Scientist: The target is a methyltransferase from Thermotogae, possibly just one domain of it, and the binder is a nanobody.

Target sequence: MGRITHKGIMEVEGNGIPERDKARQQVLARINELTSGDPDVYLSIDALAGELNMMRYELFDILNFLQGEGLVRILSRMSVAIINRD

Starting nanobody: QVQLVETGGGLVQPGGSLRLSCTASGFTVNDYHMNWVRQAPGKGLEWLSLIPPGSDSASYADSVKGRFTISRDNAKNTLYLQMNSLQPDDTAVYFCARPKNEHAILGSPSHMHWGQGTQVTVSS

The two are predicted to dock like this:
């Protein structure tokens, strides 16, 4: 599969894949819980993948989607932070 | 109860070495990203180093890279900072710090557990 931008991911998937939507919501909720909404807290992607019983690539696909929505910021290959909009 | 107690600070001449210890209780050091941070007189907090849970793949600030080494002894539940080639600019209170949960690497000061700190003074 070639490179797909966040906009292209949204257009291909739409909102008709309930299992993927559920996983995305669960990951976002967990990140928000672990950071208490504080954007200065940096979470380990490896630790998060291990807790969620996901392969690293599966979690990264979810994080890329959430980043494209402006909900998280991937800081490196190793870390992610919440984007909190009060 | 989570506690972190730093020891090993003191007065040392420029070029000297010290080894700091951070003894942890209420949690297992190897389960968390453990950090060393210092605060020089009249300055803010400066992050120095971290070591990930279950890994020896440490990271260092440029200011201490090559001179300082972070390590841990899981049997003693203790974190160490070996400091070599100390200079007057290394004078500070040194803290070990742990994020509030196992998934965090580092956070704002309020998202960290802190020890009381240990004073290191490098003086000719």
């Amino acid at each position: 599969m070639g490179r797909i931008t966040h906009k292209g991911i949204m257009e291909v998937e739409g909102n008709g894949i309930p299992e993927r939507d559920k996983a995305r919501q669960q990951v976002l909720a967990r990140i928000n819980e672990l950071t208490s909404g504080d954007p200065d807290v940096y979470l380990s992607i490896d630790a998060l993948a291990g807790e969620l019983n996901m392969m690293r690539y599966e979690l990264f696909d979810i994080l890329n989607f959430l980043q494209g929505e402006g909900l998280v910021r991937i800081l490196s290959r190793m870390s992610v932070a919440i984007i909190n909009r009060d | 109860q989570v506690q972190l107690v730093e020891t090993g600070g003191g007065l040392v001449q420029p070029g000297g070495s010290l080894r700091l210890s951070c003894t942890a209780s209420g949690f297992t050091v190897n389960d968390y990203h453990m950090n060393w941070v210092r605060q020089a007189p009249g300055k803010g907090l400066e992050w120095l180093s971290l070591i990930p849970p279950g890994s020896d793949s440490a990271s260092y600030a440029d200011s201490v890279k090559g001179r300082f080494t972070i390590s841990r002894d899981n049997a003693k539940n203790t974190l160490y900072l070996q400091m070599n080639s100390l200079q007057p600019d290394d004078t500070a209170v040194y803290f070990c710090a742990r994020p509030k949960n196992e998934h965090a690497i580092l956070g704002s000061p309020s998202h960290m557990h802190w020890g009381q700190g240990t004073q290191v003074t490098v003086s000719s």

Numbering runs sequentially along each chain, without an antibody scheme. Where is the site?

Colleague: It spans helical target residues, including Leu34, Ala47 and Glu51, and a loop containing Asp38 through Ser44. The nanobody meets it with CDR3, whose backbone hydrogen-bonds to that of target Tyr42 and Ser44. All structures and binding outcomes here are computed, not measured. Each variant is built on and compared with the template, the best design so far.

Scientist: How does Gly107 to Lys in CDR3 rate?

Colleague: It is predicted to hurt badly. Gly107 only grazes target Asp40 and Val41, and with lysine no reliable complex emerges. Despite the acidic neighbours, a long, positive side chain may not fit.

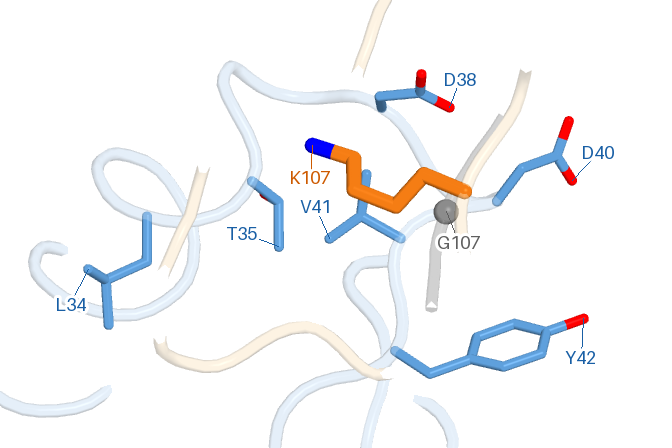
Gly107 to Lys, overlaid on the template's pose, with the old residue gray, the new orange, and target residues including Asp38, Asp40 and Val41 blue. These views use one predicted model apiece and draw its polar contacts as dashes; some don't hold up in repeat predictions, and the text doesn't count them.

Scientist: Does Ala104 to Ile strengthen binding?

Colleague: Yes, predicted binding strengthens, and this becomes the template. Alanine hardly reaches target Val41, Tyr42 and Leu43, whereas isoleucine rests against Val41. That hydrophobic contact apparently outweighs a lost hydrogen bond from binder Asn101 to the target's Leu34 backbone.

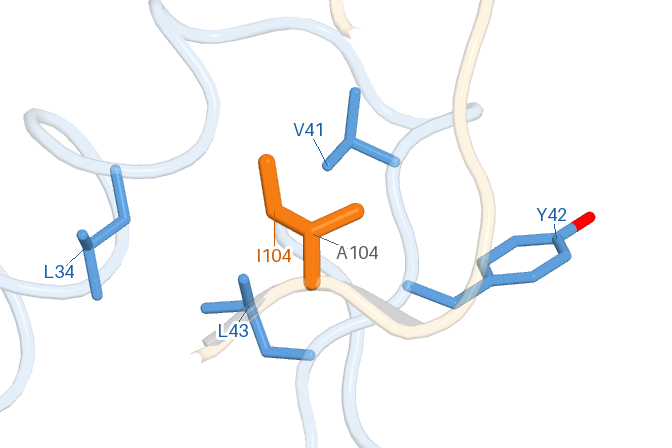
Ala104 to Ile, with target Leu34, Val41, Tyr42 and Leu43.

Scientist: Which binds more strongly, the template or a variant with Asn30 to Ser and Ile104 to Gly?

Colleague: The template, by a wide predicted margin. Binder Asn30, in CDR1, has no stable target contact, while Ile104 touches target Val41. The variant has no dependable placement. I suspect the lost isoleucine, but neither mutation is isolated.

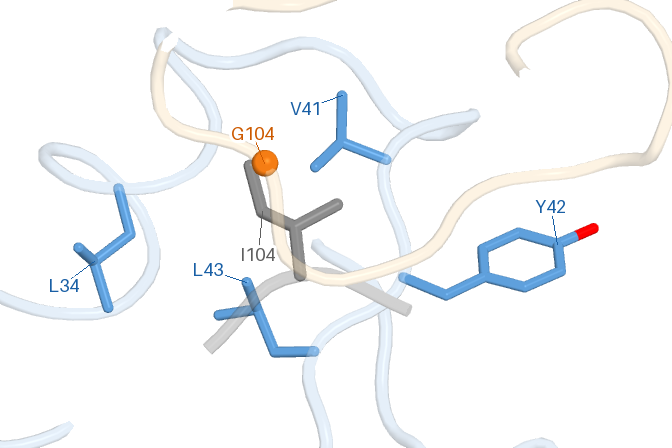
Ile104 to Gly, with target Leu34, Val41, Tyr42 and Leu43.

Scientist: What is your estimate for Ile105 to Leu?

Colleague: It likely impairs binding. Leucine keeps the backbone bond to target Tyr42 and contact with Leu43 and Ser44, but stops packing against Tyr42 and Ser79. These side chains are isomers, so shape probably matters.

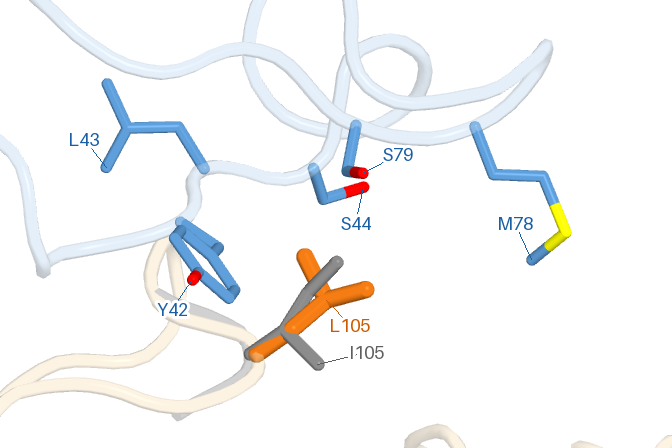
Ile105 to Leu, with target Tyr42, Leu43, Ser44 and Ser79.

Scientist: Does His111 to Val weaken or strengthen the association?

Colleague: Neither, in the prediction, so the template stays. This CDR3 histidine hydrogen-bonds to the target's Thr35 backbone and lies against Asp38 and Val41. Valine keeps only the Val41 contact, which may be enough.

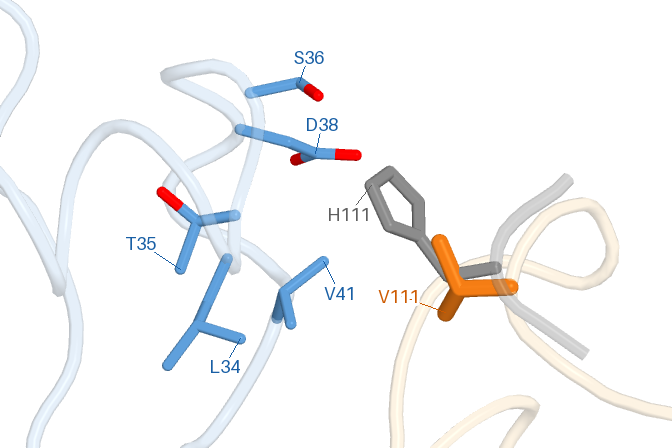
His111 to Val, with target Thr35, Asp38 and Val41.

Scientist: Does binding rise after His33 to Leu with Gly107 to Trp?

Colleague: No, predicted binding falls sharply. Binder His33, in CDR1, just brushes target Ser44, as Gly107 does target Asp40 and Val41. The variant finds no convincing fit. Given the lysine result, tryptophan is the likelier cause, though His33 could matter too.

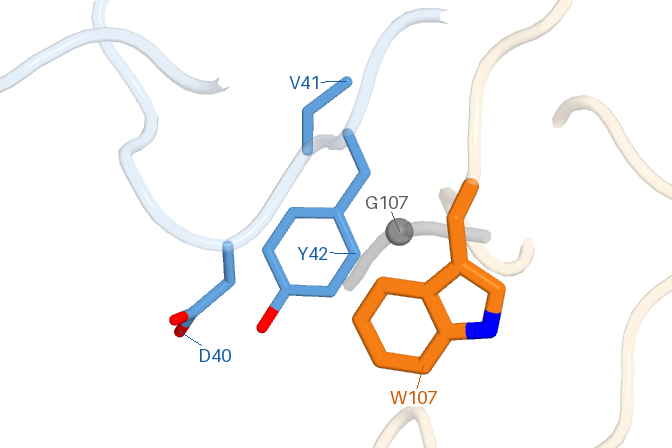
Gly107 to Trp, with target Asp40, Val41 and Tyr42.

Scientist: Is Ser108 to Phe helpful, harmful or neutral?

Colleague: Very harmful, by the prediction. Serine hydrogen-bonds to target Asp38, and with phenylalanine the complex becomes uncertain. A bulky nonpolar ring is presumably a poor partner for that carboxylate.

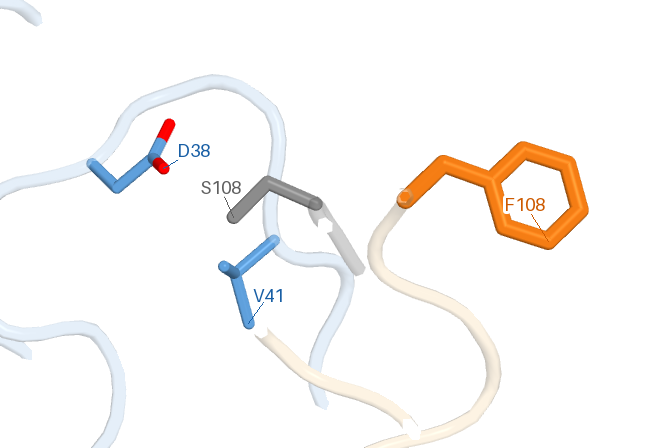
Ser108 to Phe, with target Asp38 and Val41.

Scientist: Does His103 to Phe make binding stronger?

Colleague: Yes, modelled binding is stronger, and the template takes this mutation. Phenylalanine gives up a hydrogen bond to target Glu51 but still sits against Leu34, Ala47 and Glu51, and the backbone bond to Ser44 holds. This largely nonpolar patch may prefer a more hydrophobic occupant.

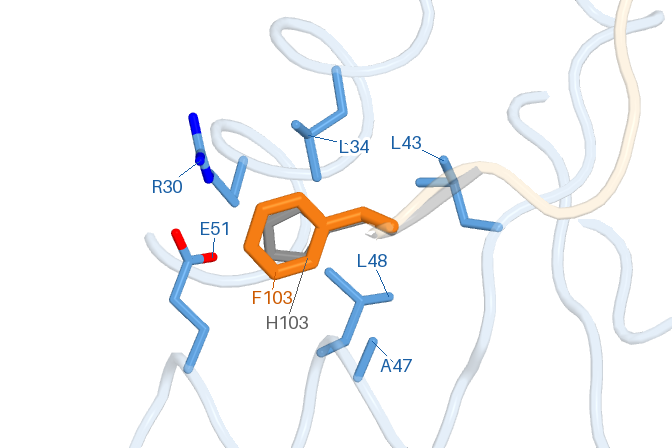
His103 to Phe, with target Leu34, Ala47 and Glu51.

Scientist: How does His111 to Gly rank against the template?

Colleague: The template is expected to bind far more strongly. Histidine's contacts with target Thr35, Asp38 and Val41 all disappear. Since valine is tolerated, the position seems to need a side chain that reaches Val41.

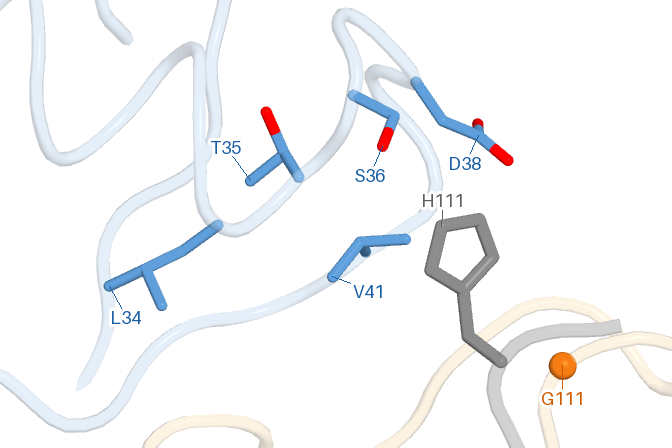
His111 to Gly, with target Thr35, Asp38 and Val41.

Scientist: Would Gly107 to Asp improve, impair or maintain binding?

Colleague: It likely impairs it severely. Aspartate presses against target Val41, which glycine only skims, but brings negative charge close to target Asp38. Binder His111 also loses its hold on target Thr35, Asp38 and Val41. Repulsion may contribute, though lysine's result suggests that size or backbone shape matters too.

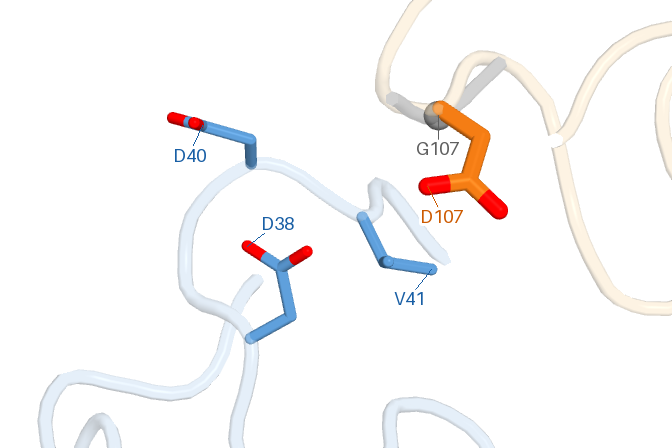
Gly107 to Asp, with target Asp38, Asp40 and Val41.

Scientist: Is the association weaker or stronger with Ser108 to His?

Colleague: Much weaker, as modelled. Serine's hydrogen bond to target Asp38 gives way to glancing contact with Asp38 and Asp40. Binder His111 switches its hydrogen bond from the target's Thr35 backbone to Asp38, which apparently does not compensate. Even a polar ring seems too bulky at 108.

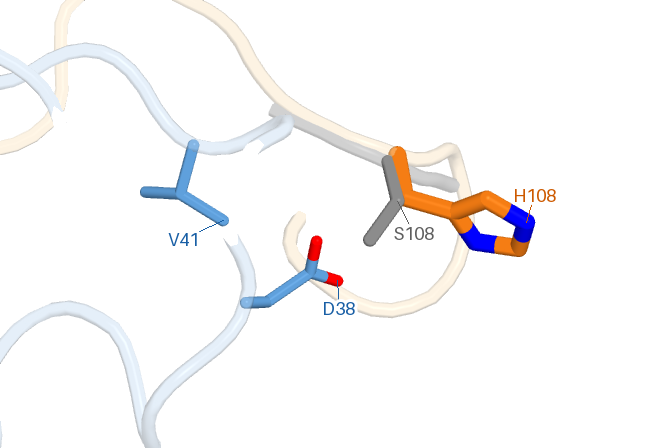
Ser108 to His, with target Asp38 and Val41.

Scientist: Does binding go up after Ile104 to Thr?

Colleague: No, it is predicted to fall. Both residues lie against target Val41, so the contacts alone do not explain it. Threonine, smaller and more polar, probably buries less hydrophobic surface.

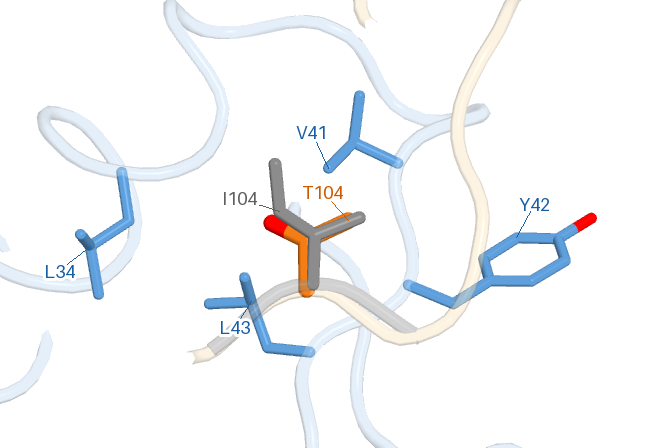
Ile104 to Thr, with target Leu34, Val41, Tyr42 and Leu43.

Scientist: How would you rate Leu106 to Phe?

Colleague: It helps predicted binding and joins the template. Either residue makes just the backbone bond to target Tyr42. Elsewhere, binder Ile104 gains contact with target Leu43, and binder Ser108 forms a backbone hydrogen bond with target Asp40. The benefit may be indirect, through how CDR3 settles.

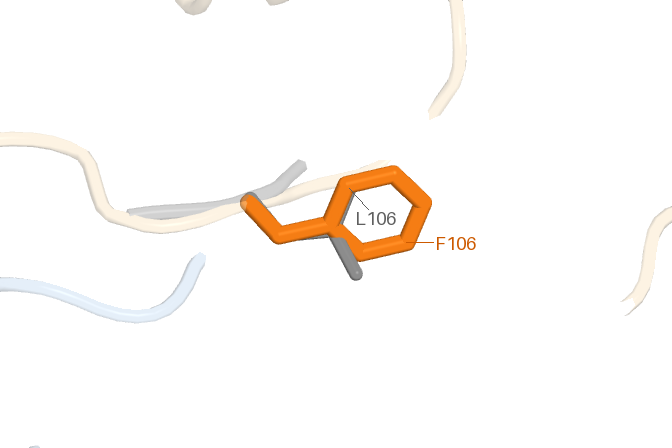
Leu106 to Phe, with no target residue close enough to draw.

Scientist: Do Phe103 to Val and Ser108 to Asn together strengthen binding?

Colleague: Yes, computed binding strengthens, and both carry forward. Valine keeps phenylalanine's contacts and adds target Leu43 and Leu48, perhaps by seating more snugly. Asparagine preserves the hydrogen bond to target Asp38 but loses the backbone bond to Asp40. Binder Asn101 and Ile105 gain packing against target Leu34 and Tyr42 respectively, while binder His111 loses it against target Asp38. Neither mutation can be credited alone.

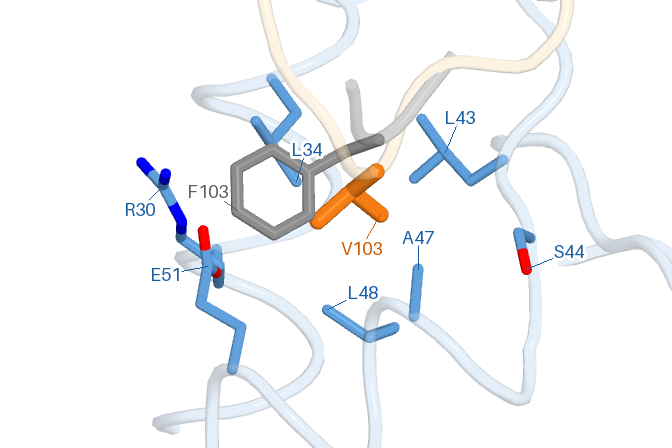
Phe103 to Val, with target Leu34, Leu43, Ala47, Leu48 and Glu51.

Scientist: Which ranks higher, Gly107 to Pro or the template?

Colleague: The template is predicted to bind far better. Glycine's light touch on target Asp40 and Val41 gives way to no trustworthy arrangement. With lysine and aspartate also costly, the loop probably needs glycine's small size or unusual backbone freedom.

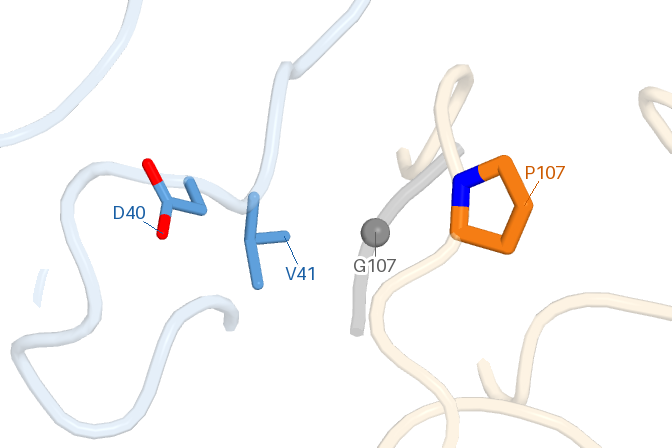
Gly107 to Pro, with target Asp40 and Val41.

Scientist: What do you expect from Ile104 to His?

Colleague: It likely impairs binding greatly. Isoleucine nestles against target Val41 and Leu43, while the histidine variant cannot be placed reliably. A flat, polar ring presumably matches those aliphatic side chains poorly.

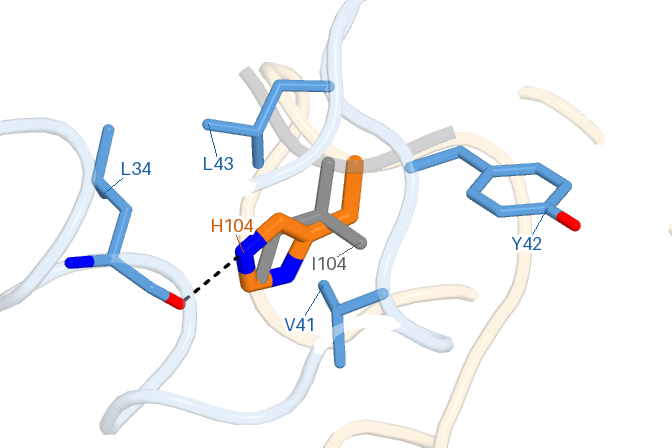
Ile104 to His, with target Leu34, Val41, Tyr42 and Leu43.

Scientist: Does Ile105 to Thr with Phe106 to Met weaken or strengthen the association?

Colleague: It weakens the predicted association. Both positions keep their backbone bonds to target Tyr42. Threonine trades packing against that tyrosine for another hydrogen bond to its backbone, and methionine now leans on it. These gains may not replace isoleucine's hydrophobic bulk or phenylalanine's indirect benefit, but the effects cannot be separated.

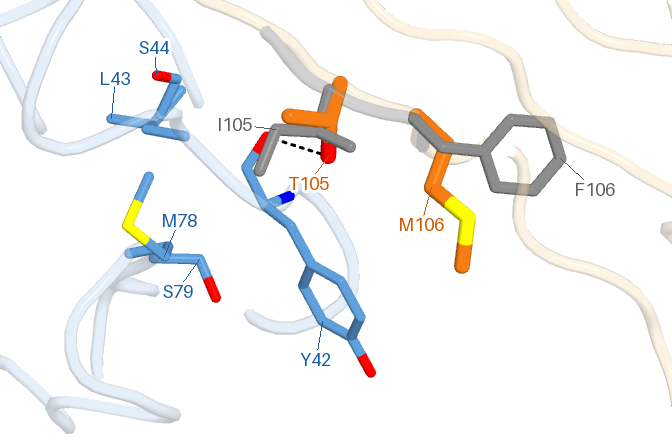
Ile105 to Thr and Phe106 to Met, with target Tyr42, Leu43, Ser44 and Ser79.

Scientist: Does binding rise with Val103 to Phe and Ile104 to Tyr?

Colleague: No, computed binding drops steeply. Position 103 loses target Leu43. Tyrosine keeps target Val41 and Leu43 and hydrogen-bonds to the Leu34 backbone. However, binder Asn101 loses contact with that leucine, and binder Asn108 and His111 lose their hydrogen bonds to target Asp38 and Thr35. The two rings may crowd the loop out of position.

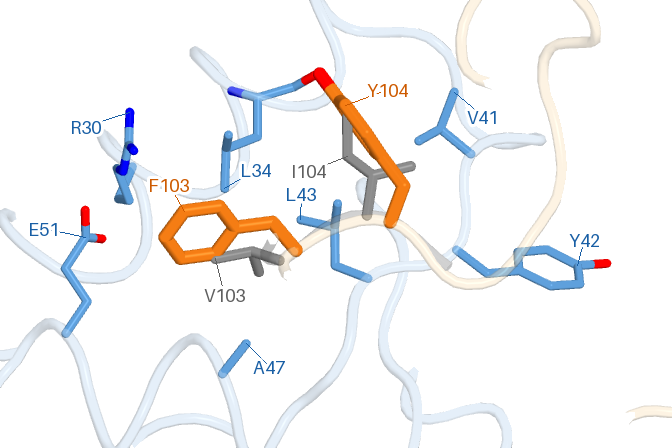
Val103 to Phe and Ile104 to Tyr, with target Leu34, Val41, Leu43 and Glu51.

Scientist: Which design is best overall?

Colleague: The one carrying His103 to Val, Ala104 to Ile, Leu106 to Phe and Ser108 to Asn. It is predicted to bind far better than the start, with a confidently modelled interface.

Its sequence: QVQLVETGGGLVQPGGSLRLSCTASGFTVNDYHMNWVRQAPGKGLEWLSLIPPGSDSASYADSVKGRFTISRDNAKNTLYLQMNSLQPDDTAVYFCARPKNEVIIFGNPSHMHWGQGTQVTVSS

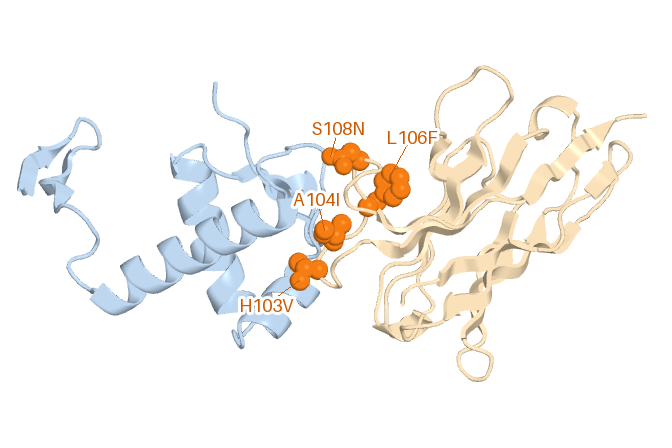
The whole final complex, with the target pale blue, the binder pale orange and side chains that differ from the start as orange spheres.

Scientist: So what does this target want from a binder?

Colleague: The predictions favor a CDR3 whose backbone pairs with target Ser44 through position 103, and with target Tyr42 through 105 and 106. They favor a hydrophobic residue at 103, valine in the best design, against the target's helical patch. Isoleucine suits both 104 and 105, covering target Val41 through Ser44, and phenylalanine suits 106. Position 107 should stay glycine, 108 needs a small polar side chain that bonds to target Asp38, and 111 needs one that reaches target Val41, as histidine and valine do.

They argue against replacing Gly107, putting rings at 108, placing polar or aromatic residues at 104, changing the branching at 105, or removing the side chain at 111.